The starting design was a 63-residue helical minibinder, modelled with its second helix lying against a bacterial DUF1330 domain-containing protein.

Target: MKVVNTVFPSPEQFQEFFGAPDDGPFVMVNLLKFKEKAEYPDGSEPELSGREAYARYGAVVSGLVEALGGRIRYSGAVTGLLLGEVEEMWDAVALAEYPSLAAFQAMALSPEMHAIEHHRKAGLAGQLNIRTRPALGFESHGVHNDERLWKPEQANAVN

Starting design: NEEEEREKIAKLVYELLAKLRKSGKNKVSEQLFIYFFERFQDGDISAKEMKSVLKLLRNQLKQ

The predicted pose of the binder on its target:
Amino acid sequence: MKVVNTVFPSPEQFQEFFGAPDDGPFVMVNLLKFKEKAEYPDGSEPELSGREAYARYGAVVSGLVEALGGRIRYSGAVTGLLLGEVEEMWDAVALAEYPSLAAFQAMALSPEMHAIEHHRKAGLAGQLNIRTRPALGFESHGVHNDERLWKPEQANAVN
Amino acid sequence: NEEEEREKIAKLVYELLAKLRKSGKNKVSEQLFIYFFERFQDGDISAKEMKSVLKLLRNQLKQ
């Protein structure tokens, strides 16, 4: 199986994804690969890491996600591969929950999202962005056990 | 030249958008078009890529 990480969807992917039935809440799996150094169009901040540039996007987009009734369920750095092979390992995983396809679409097409995409483009080498239907373990409250989980102080990977 | 090509593409974009809005067929097609055209104007989508978007949308107007 060939894996191709991209930064933007193809027109066909966009149409298929957003043309699907709106079946309620879903979780987007983000498999993120960062550039070593940020690449802003004006050449600014050449020593900034790609991860740091992406984090600027992540800091804003997490608020947009919450405003639409979604949330970041998980964010974590990739630290190892027990089995399997890929040409290039991803750097981070994020799981973002959205209440509906309509909510995700409204965010993805918003002026607020467009305004911060330059940070995402500057930092992101490529990704897979995979829609899933919640099953066991994502029915959501996670009240007492979630408080005992490690709390990320910095969201390095979002949406 | 590159600027002339981009202006030709922008003209085709506006013409196709008007047809899509008149048809009322598919809101997703209009949103797809706006999404890619904005990125094209930003320089993130090449003229070649934008032409592929126009071809896809044109084919959908025939259906």
């Amino acid at each position: 199986m060939k894996v191709v990480n991209t930064v933007f969807p193809s027109p066909e992917q966009f149409q298929e994804f957003f043309g699907a039935p709106d079946d309620g809440p879903f979780v987007m799996v983000n498999l993120l690969k960062f550039k070593e150094k940020a690449e802003y169009p004006d050449g600014s901040e050449p020593e900034l890491s790609g991860r740091e540039a992406y984090a600027r996007y992540g800091a804003v987009v997490s608020g947009l996600v919450e405003a639409l009734g979604g949330r970041i369920r998980y964010s974590g750095a990739v630290t190892g591969l027990l089995l399997g092979e890929v040409e290039e390992m991803w750097d981070a995983v994020a799981l973002a929950e959205y209440p509906s396809l309509a909510a995700f679409q409204a965010m993805a097409l918003s002026p607020e999202m467009h305004a911060i995409e330059h940070h995402r483009k500057a930092g992101l080498a490529g990704q897979l962005n995979i829609r899933t239907r919640p099953a066991l373990g994502f029915e959501s409250h996670g009240v007492h056990n979630d408080e005992r989980l490690w709390k990320p102080e910095q969201a390095n990977a979002v949406n | 030249n590159e600027e002339e090509e981009r202006e030709k593409i922008a003209k085709l974009v506006y013409e196709l958008l008007a047809k899509l809005r008149k048809s009322g067929k598919n809101k997703v097609s209009e949103q797809l078009f706006i999404y890619f055209f904005e990125r094209f104007q930003d320089g993130d989508i090449s003229a070649k890529e934008m032409k592929s978007v126009l071809k896809l949308l044109r084919n959908q107007l025939k259906q």

Along that helix, the binder's V28, L32, Y35 and F36 covered a largely hydrophobic patch around target P9, P11, F14, F18 and L109. Polar links bordered it: binder Q31 and D42 hydrogen-bonded to target Q105 and H114, and binder R39 and D44 formed salt bridges with target E117 and K121. From the third helix, binder V53 and L56 met target P11, while Q60 hydrogen-bonded to target Q15. All structures and binding effects described here were predicted, not measured.

## Step 1: positions 36 and 39

Changing F to M at position 36 and R to Q at position 39 gave weaker computed binding. Binder F36 had covered target P9, S10, P11 and F14, while R39 had lain against target F8 and paired with E117. The variant could not be placed reliably, and either the lost ring or the lost charge may have been responsible.

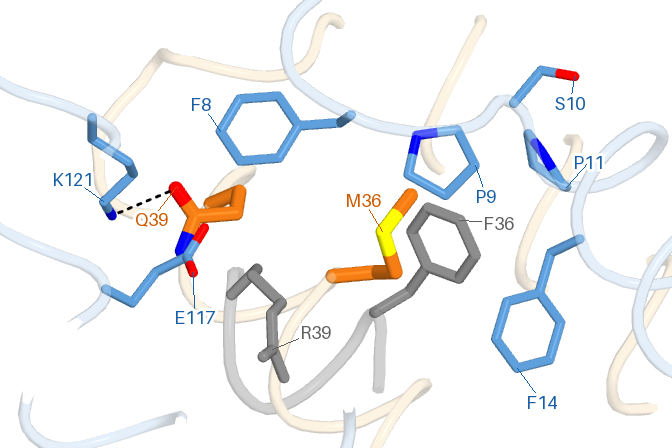
F36M and R39Q near target F8, P11, F14 and E117, with old side chains gray, new ones orange and target residues blue. Only one of the repeated predictions is pictured each time, with dashes for its possible hydrogen bonds; the text goes by what most predictions agree on, which may be fewer bonds.

## Step 2: positions 35 and 42

For Y to M at position 35 with D to L at position 42, predicted binding was down. Binder Y35 had sat among target P9, F14 and L109, and leucine could not supply D42's hydrogen bond to target H114. No dependable pose emerged to show which loss mattered.

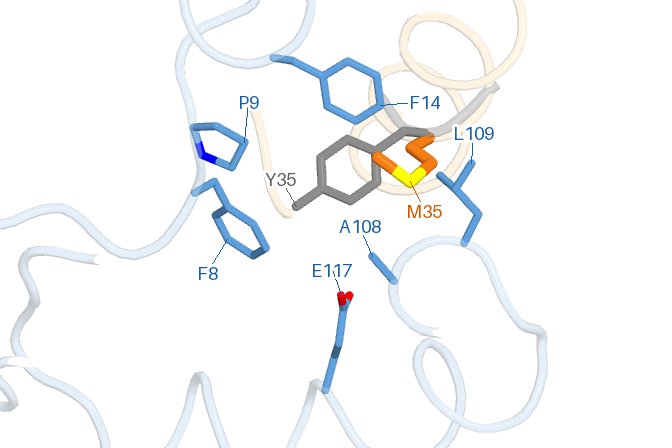
Y35M laid onto the earlier design's pose, beside target P9, F14 and L109.

## Step 3: positions 31 and 35

With Q to H at position 31 and Y to V at position 35, binding was expected to deteriorate. Binder Q31 had engaged target Q105 and L109. Valine probably could not fill the tyrosine's space beside target P9 and F14, but the new geometry was uncertain and the histidine may have contributed.

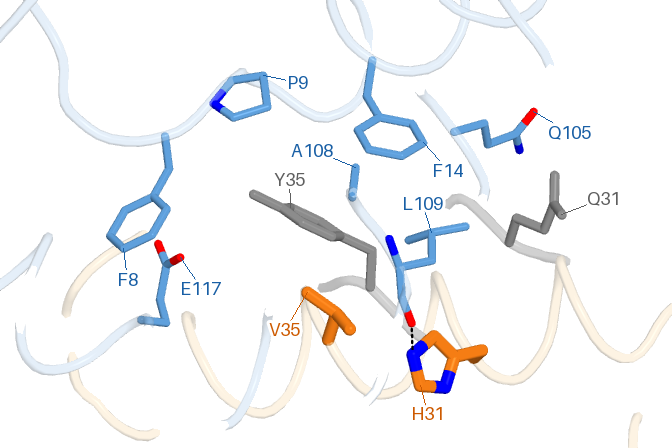
Y35V and Q31H with target P9, F14, Q105 and L109.

## Step 4: position 39

On its own, R to N at position 39 was predicted to be detrimental. The model did not settle on a binding position, but short, neutral asparagine plausibly offered neither arginine's reach across target F8 nor its attraction to target E117.

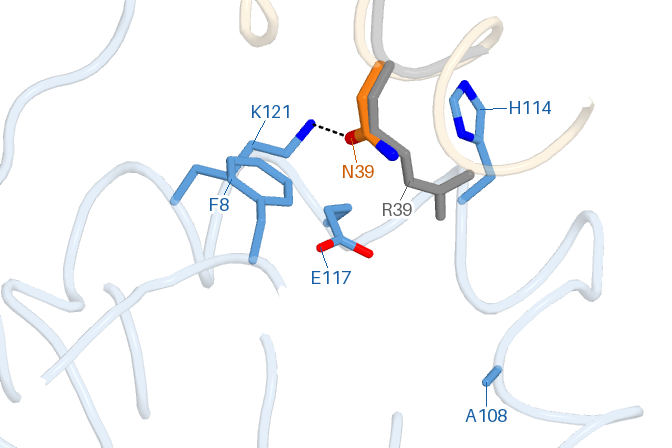
R39N with target F8, H114, E117 and K121.

## Step 5: positions 32 and 39

Against the working design, L to P at position 32 with R to Q at position 39 ranked lower for predicted binding. Binder L32 had nestled against target P11, F14 and Q15. Proline lacks the backbone NH a helix needs and may have distorted this stretch, though the arginine was also gone and the pose was unresolved.

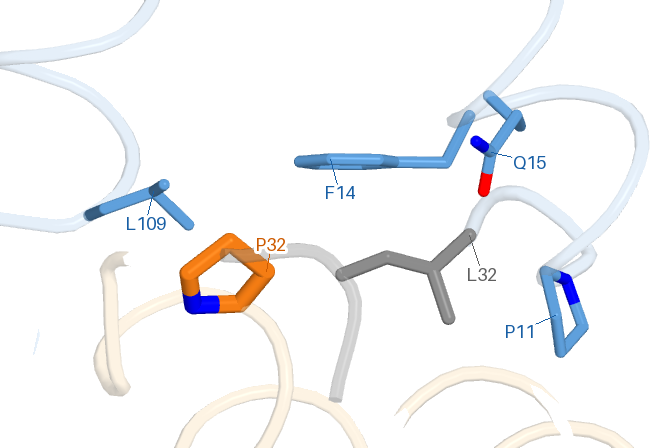
L32P with target P11, F14 and Q15.

## Step 6: positions 39 and 56

Weaker binding was computed for R to N at position 39 with L to V at position 56. Binder L56 had rested on target P11, and no trustworthy placement showed whether valine still reached it. The asparagine had been unfavorable alone, so this said little about valine. The starting sequence remained the working design.

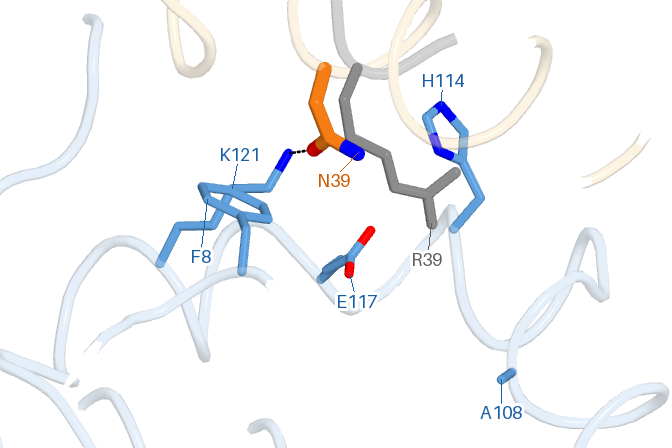
R39N beside target F8, E117 and K121.

## Step 7: positions 28 and 31

For V to L at position 28 with Q to A at position 31, predicted binding was up. Binder L28 kept valine's contact with target F18 and also reached Q15. Binder A31 gave up the hydrogen bond to target Q105 and the contact with L109, meeting F14 instead. A snugger hydrophobic fit may have outweighed the polar link, though neither change was tested alone. Both were carried forward.

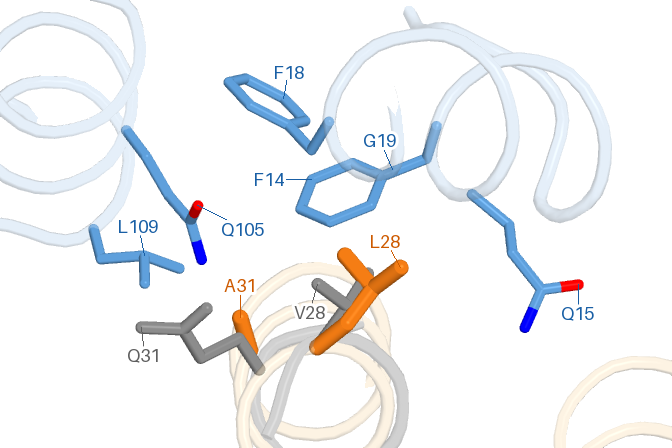
V28L and Q31A with target F14, Q15, F18 and Q105.

## Step 8: positions 35 and 36

With Y to F at position 35 and F to M at position 36, binding was expected to stay about the same. Binder F35 retained target P9, F14 and L109, suggesting that the ring mattered more than the hydroxyl. Binder M36 held only target P11, which binder L56 no longer touched. The thinner packing carried no evident net cost, but neither change was kept.

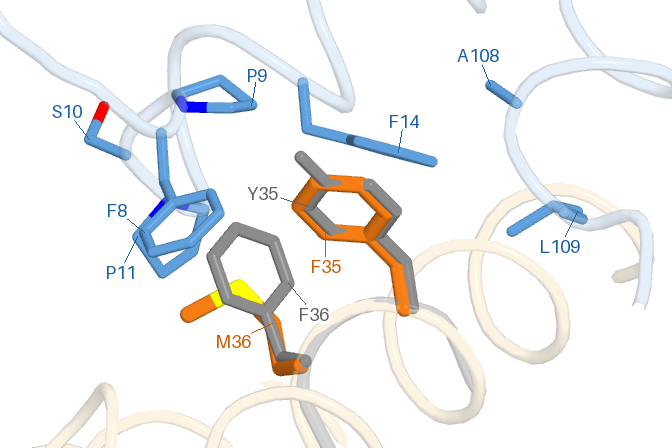
Y35F and F36M with target P9, P11, F14 and L109.

## Step 9: position 56

The computed verdict on L to M at position 56 was beneficial. Leucine had touched only target P11, whereas methionine also reached E12 and Q15. Its longer, flexible chain probably followed the target helix more closely, and M56 joined the working design.

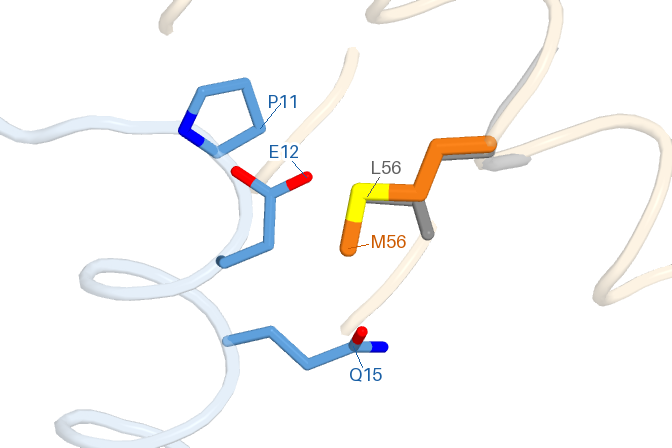
L56M with target P11, E12 and Q15.

## Step 10: positions 36 and 60

The variant with F to V at position 36 and Q to H at position 60 ranked far below the working design for predicted binding. It replaced both the ring over target P9 to P11 and the amide bonded to target Q15. A short, beta-branched valine may have covered the patch poorly, but without a credible pose or separate tests the cause stayed open.

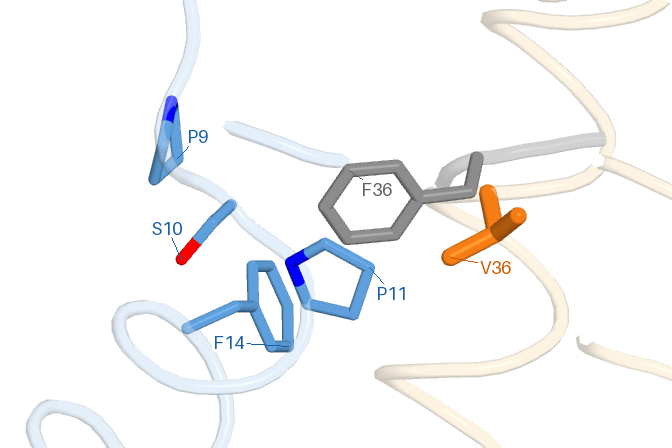
F36V with target P9, S10, P11 and F14.

## Step 11: position 29

Changing S to Q at position 29 gave tighter computed binding. The serine had made no lasting contact, and glutamine only grazed target Q15, which hardly explained the gain. Glutamine's greater preference for helices may have steadied the binding helix. The change was kept.

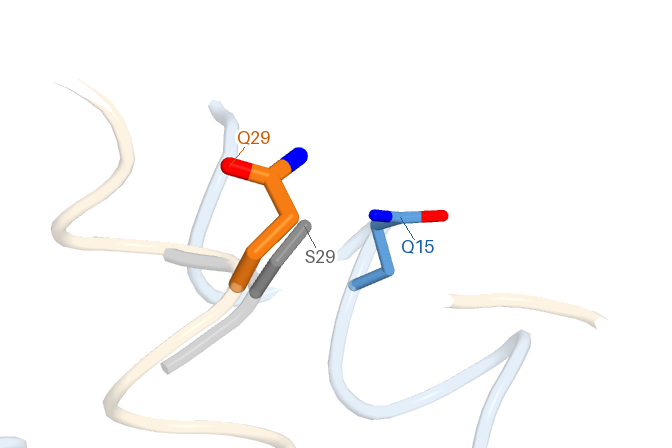
S29Q beside target Q15.

## Step 12: positions 32 and 38

For L to T at position 32 with E to Y at position 38, modelled binding went up. Binder T32 kept leucine's contacts with target F14 and Q15 and added a hydrogen bond to Q15. Binder Y38 lay against target H114, which glutamate had merely brushed. Either the new polar link or the meeting of rings could have helped.

Elsewhere, binder L28 gained target G19 and binder A31 gained target Q105, while binder F36 lost target P9 and binder R39 lost its salt bridge to target E117. Both changes entered the working design.

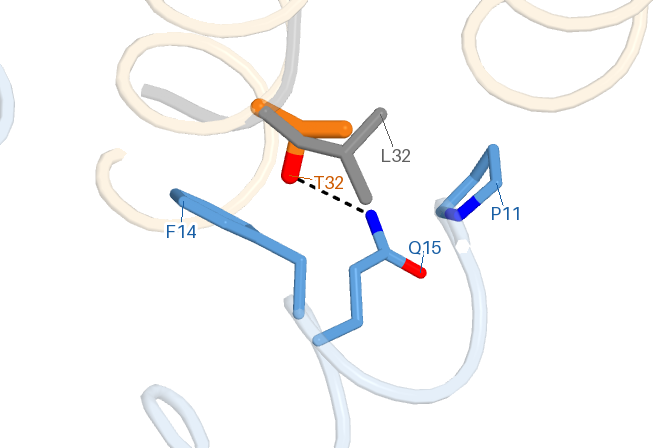
L32T with target P11, F14 and Q15.

## Step 13: positions 36 and 39

With F to I at position 36 and R to E at position 39, binding was expected to deteriorate sharply. Binder I36 kept target P11 but lost S10 and F14, and binder A31 left target Q105. Yet binder E39 stayed on target F8 and formed a salt bridge with K121, binder T32 gained target P11, and binder Y38 met target L109 and hydrogen-bonded to its backbone. Those additions apparently could not offset the lost ring, a negative charge near target E117, or both.

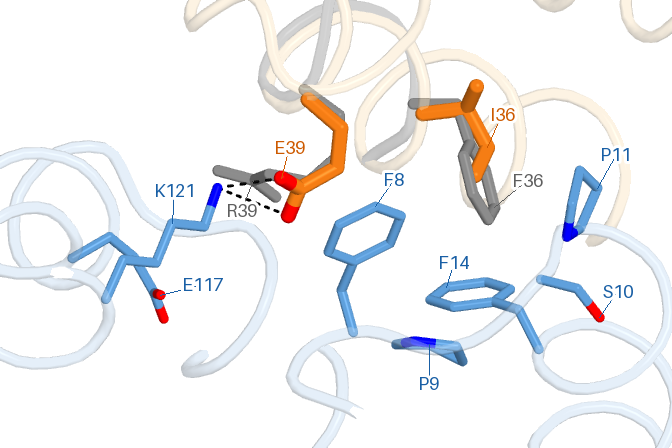
F36I and R39E with target F8, P11, F14, E117 and K121.

## Step 14: positions 32 and 38

Together, T to Y at position 32 and Y to N at position 38 were predicted to be strongly detrimental. Both positions kept their target partners, but binder L28 came away from target Q15, F18 and G19. New contacts joined binder A31, E49 and M56 to target L109, P11 and Q15, respectively. Bulky Y32 may have levered up that end of the helix, although the smaller N38 could also have counted.

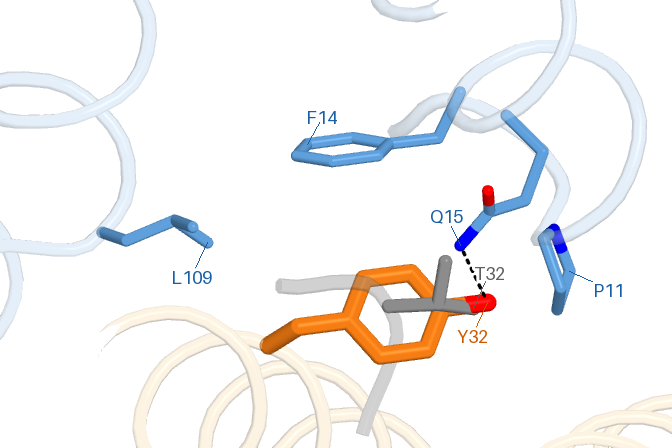
T32Y with target P11, F14, Q15 and L109.

## Step 15: positions 31 and 36

Compared with the working design, A to L at position 31 with F to I at position 36 ranked far lower for predicted binding. Binder A31 had fitted against target F14 and Q105, where leucine might have been crowded, and isoleucine removed the ring beside target S10, P11 and F14. The modelled complex was too uncertain to support one explanation over the other.

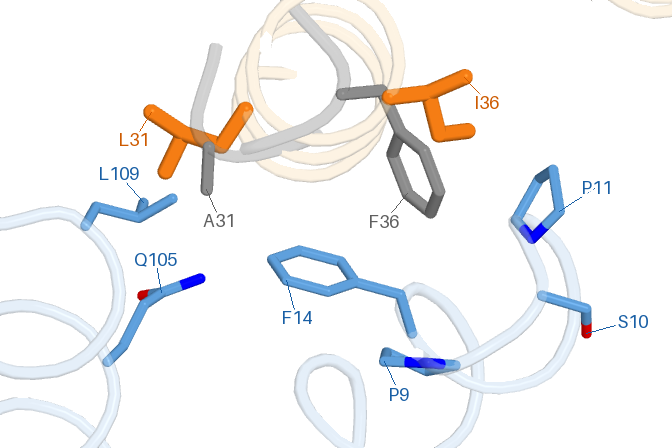
A31L and F36I with target P11, F14 and Q105.

## Step 16: position 41

Essentially unaltered binding was computed for Q to S at position 41. Glutamine had only skimmed target H114 and serine made no persistent contact, so this position seemed to contribute little. The working design retained Q41.

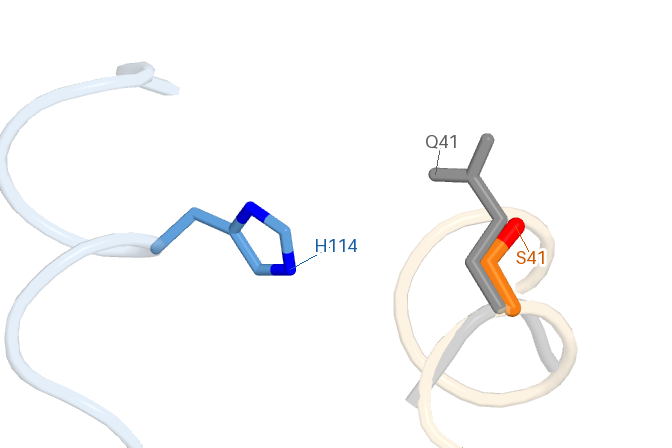
Q41S beside target H114.

## Step 17: positions 35 and 42

For Y to I at position 35 with D to F at position 42, predicted binding was down steeply. The binder lost its ring among target P9, F14 and L109, along with the aspartate that touched and hydrogen-bonded to target H114. Either loss could have been costly, and no reliable arrangement was found for the replacements.

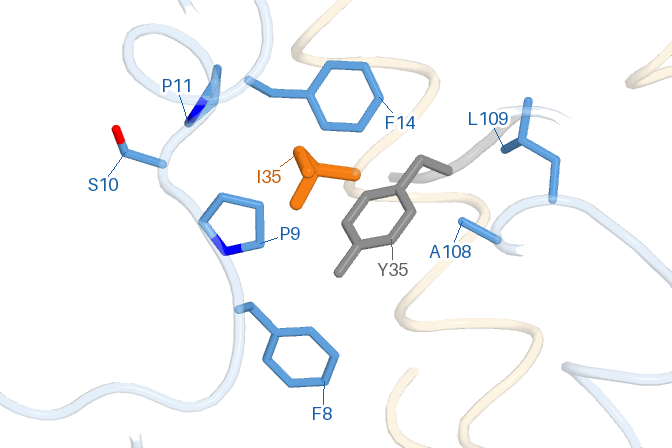
Y35I with target P9, F14 and L109.

## Step 18: position 39

With R to Y at position 39, binding was expected to deteriorate. Tyrosine still lay against target F8 and binder F36 regained target P9, but binder D42 lost its close packing with target H114. The salt bridge to target E117 was already absent, so arginine's advantage may have come from its flexible shape or longer-range electrostatics.

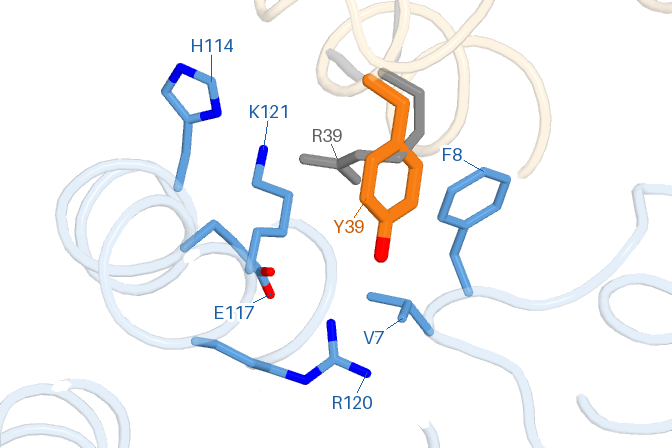
R39Y with target F8, H114, E117 and K121.

## Step 19: positions 8 and 61

The computed verdict on K to E at position 8 with L to V at position 61 was beneficial, and both changes were kept. These binder positions, in the first helix and the closing loop, had no steady hold on the target before or after. The contacts did not explain the gain, though an indirect effect on charge or fold was possible.

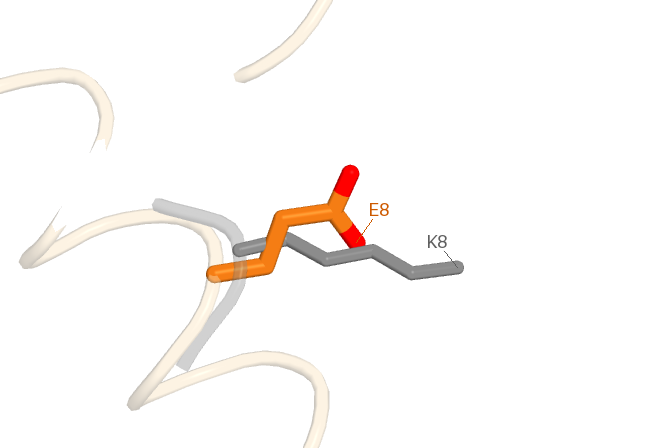
K8E on the binder, with no target residue close enough to be drawn.

## The resulting design

The design from step 19 was the best overall. It ranked far above the start for predicted binding, with a confidently modelled interface, and its new residues were E8, L28, Q29, A31, T32, Y38, M56 and V61.

Final design: NEEEEREEIAKLVYELLAKLRKSGKNKLQEATFIYFFYRFQDGDISAKEMKSVLKMLRNQVKQ

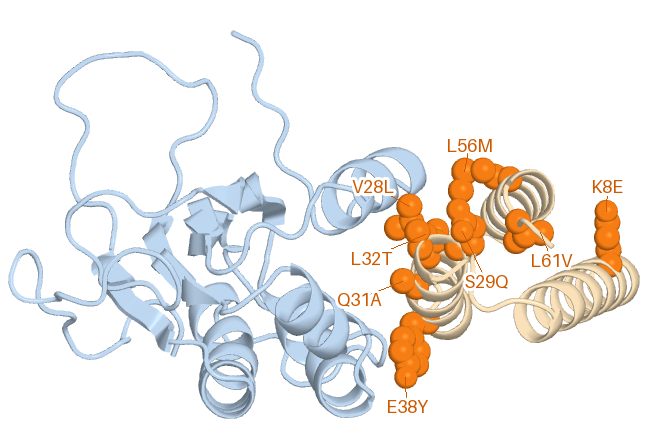
The whole final complex, with the target pale blue, the binder pale orange and side chains that differ from the start as orange spheres.

## What the target wanted

The predictions favored a helix presenting aromatic side chains at binder positions 35 and 36 to the patch formed by target P9, P11, F14 and L109. The pair F35 and M36 was tolerated, whereas every variant with valine or isoleucine at either position fell behind, always alongside another change. Toward target Q15 and F18, the preferred combination was leucine at 28, a small alanine at 31 and a compact, hydrogen-bonding threonine at 32. Glutamine at 29 and methionine at 56 each helped alone, although in the final model M56 retained only target P11.

At the other end, the predictions favored binder R39 against target F8, even without its salt bridge. The best design also set Y38 and D42 against target H114, and preserved the links from binder D44 to target K121 and binder Q60 to target Q15, though none of these was tested in isolation.

The clearest thing to avoid was replacing binder R39, since asparagine and tyrosine each lowered predicted binding alone. Paired changes argued more tentatively against proline or tyrosine at 32, leucine or histidine at 31, a non-aromatic residue at 35, and a hydrophobic residue in place of D42.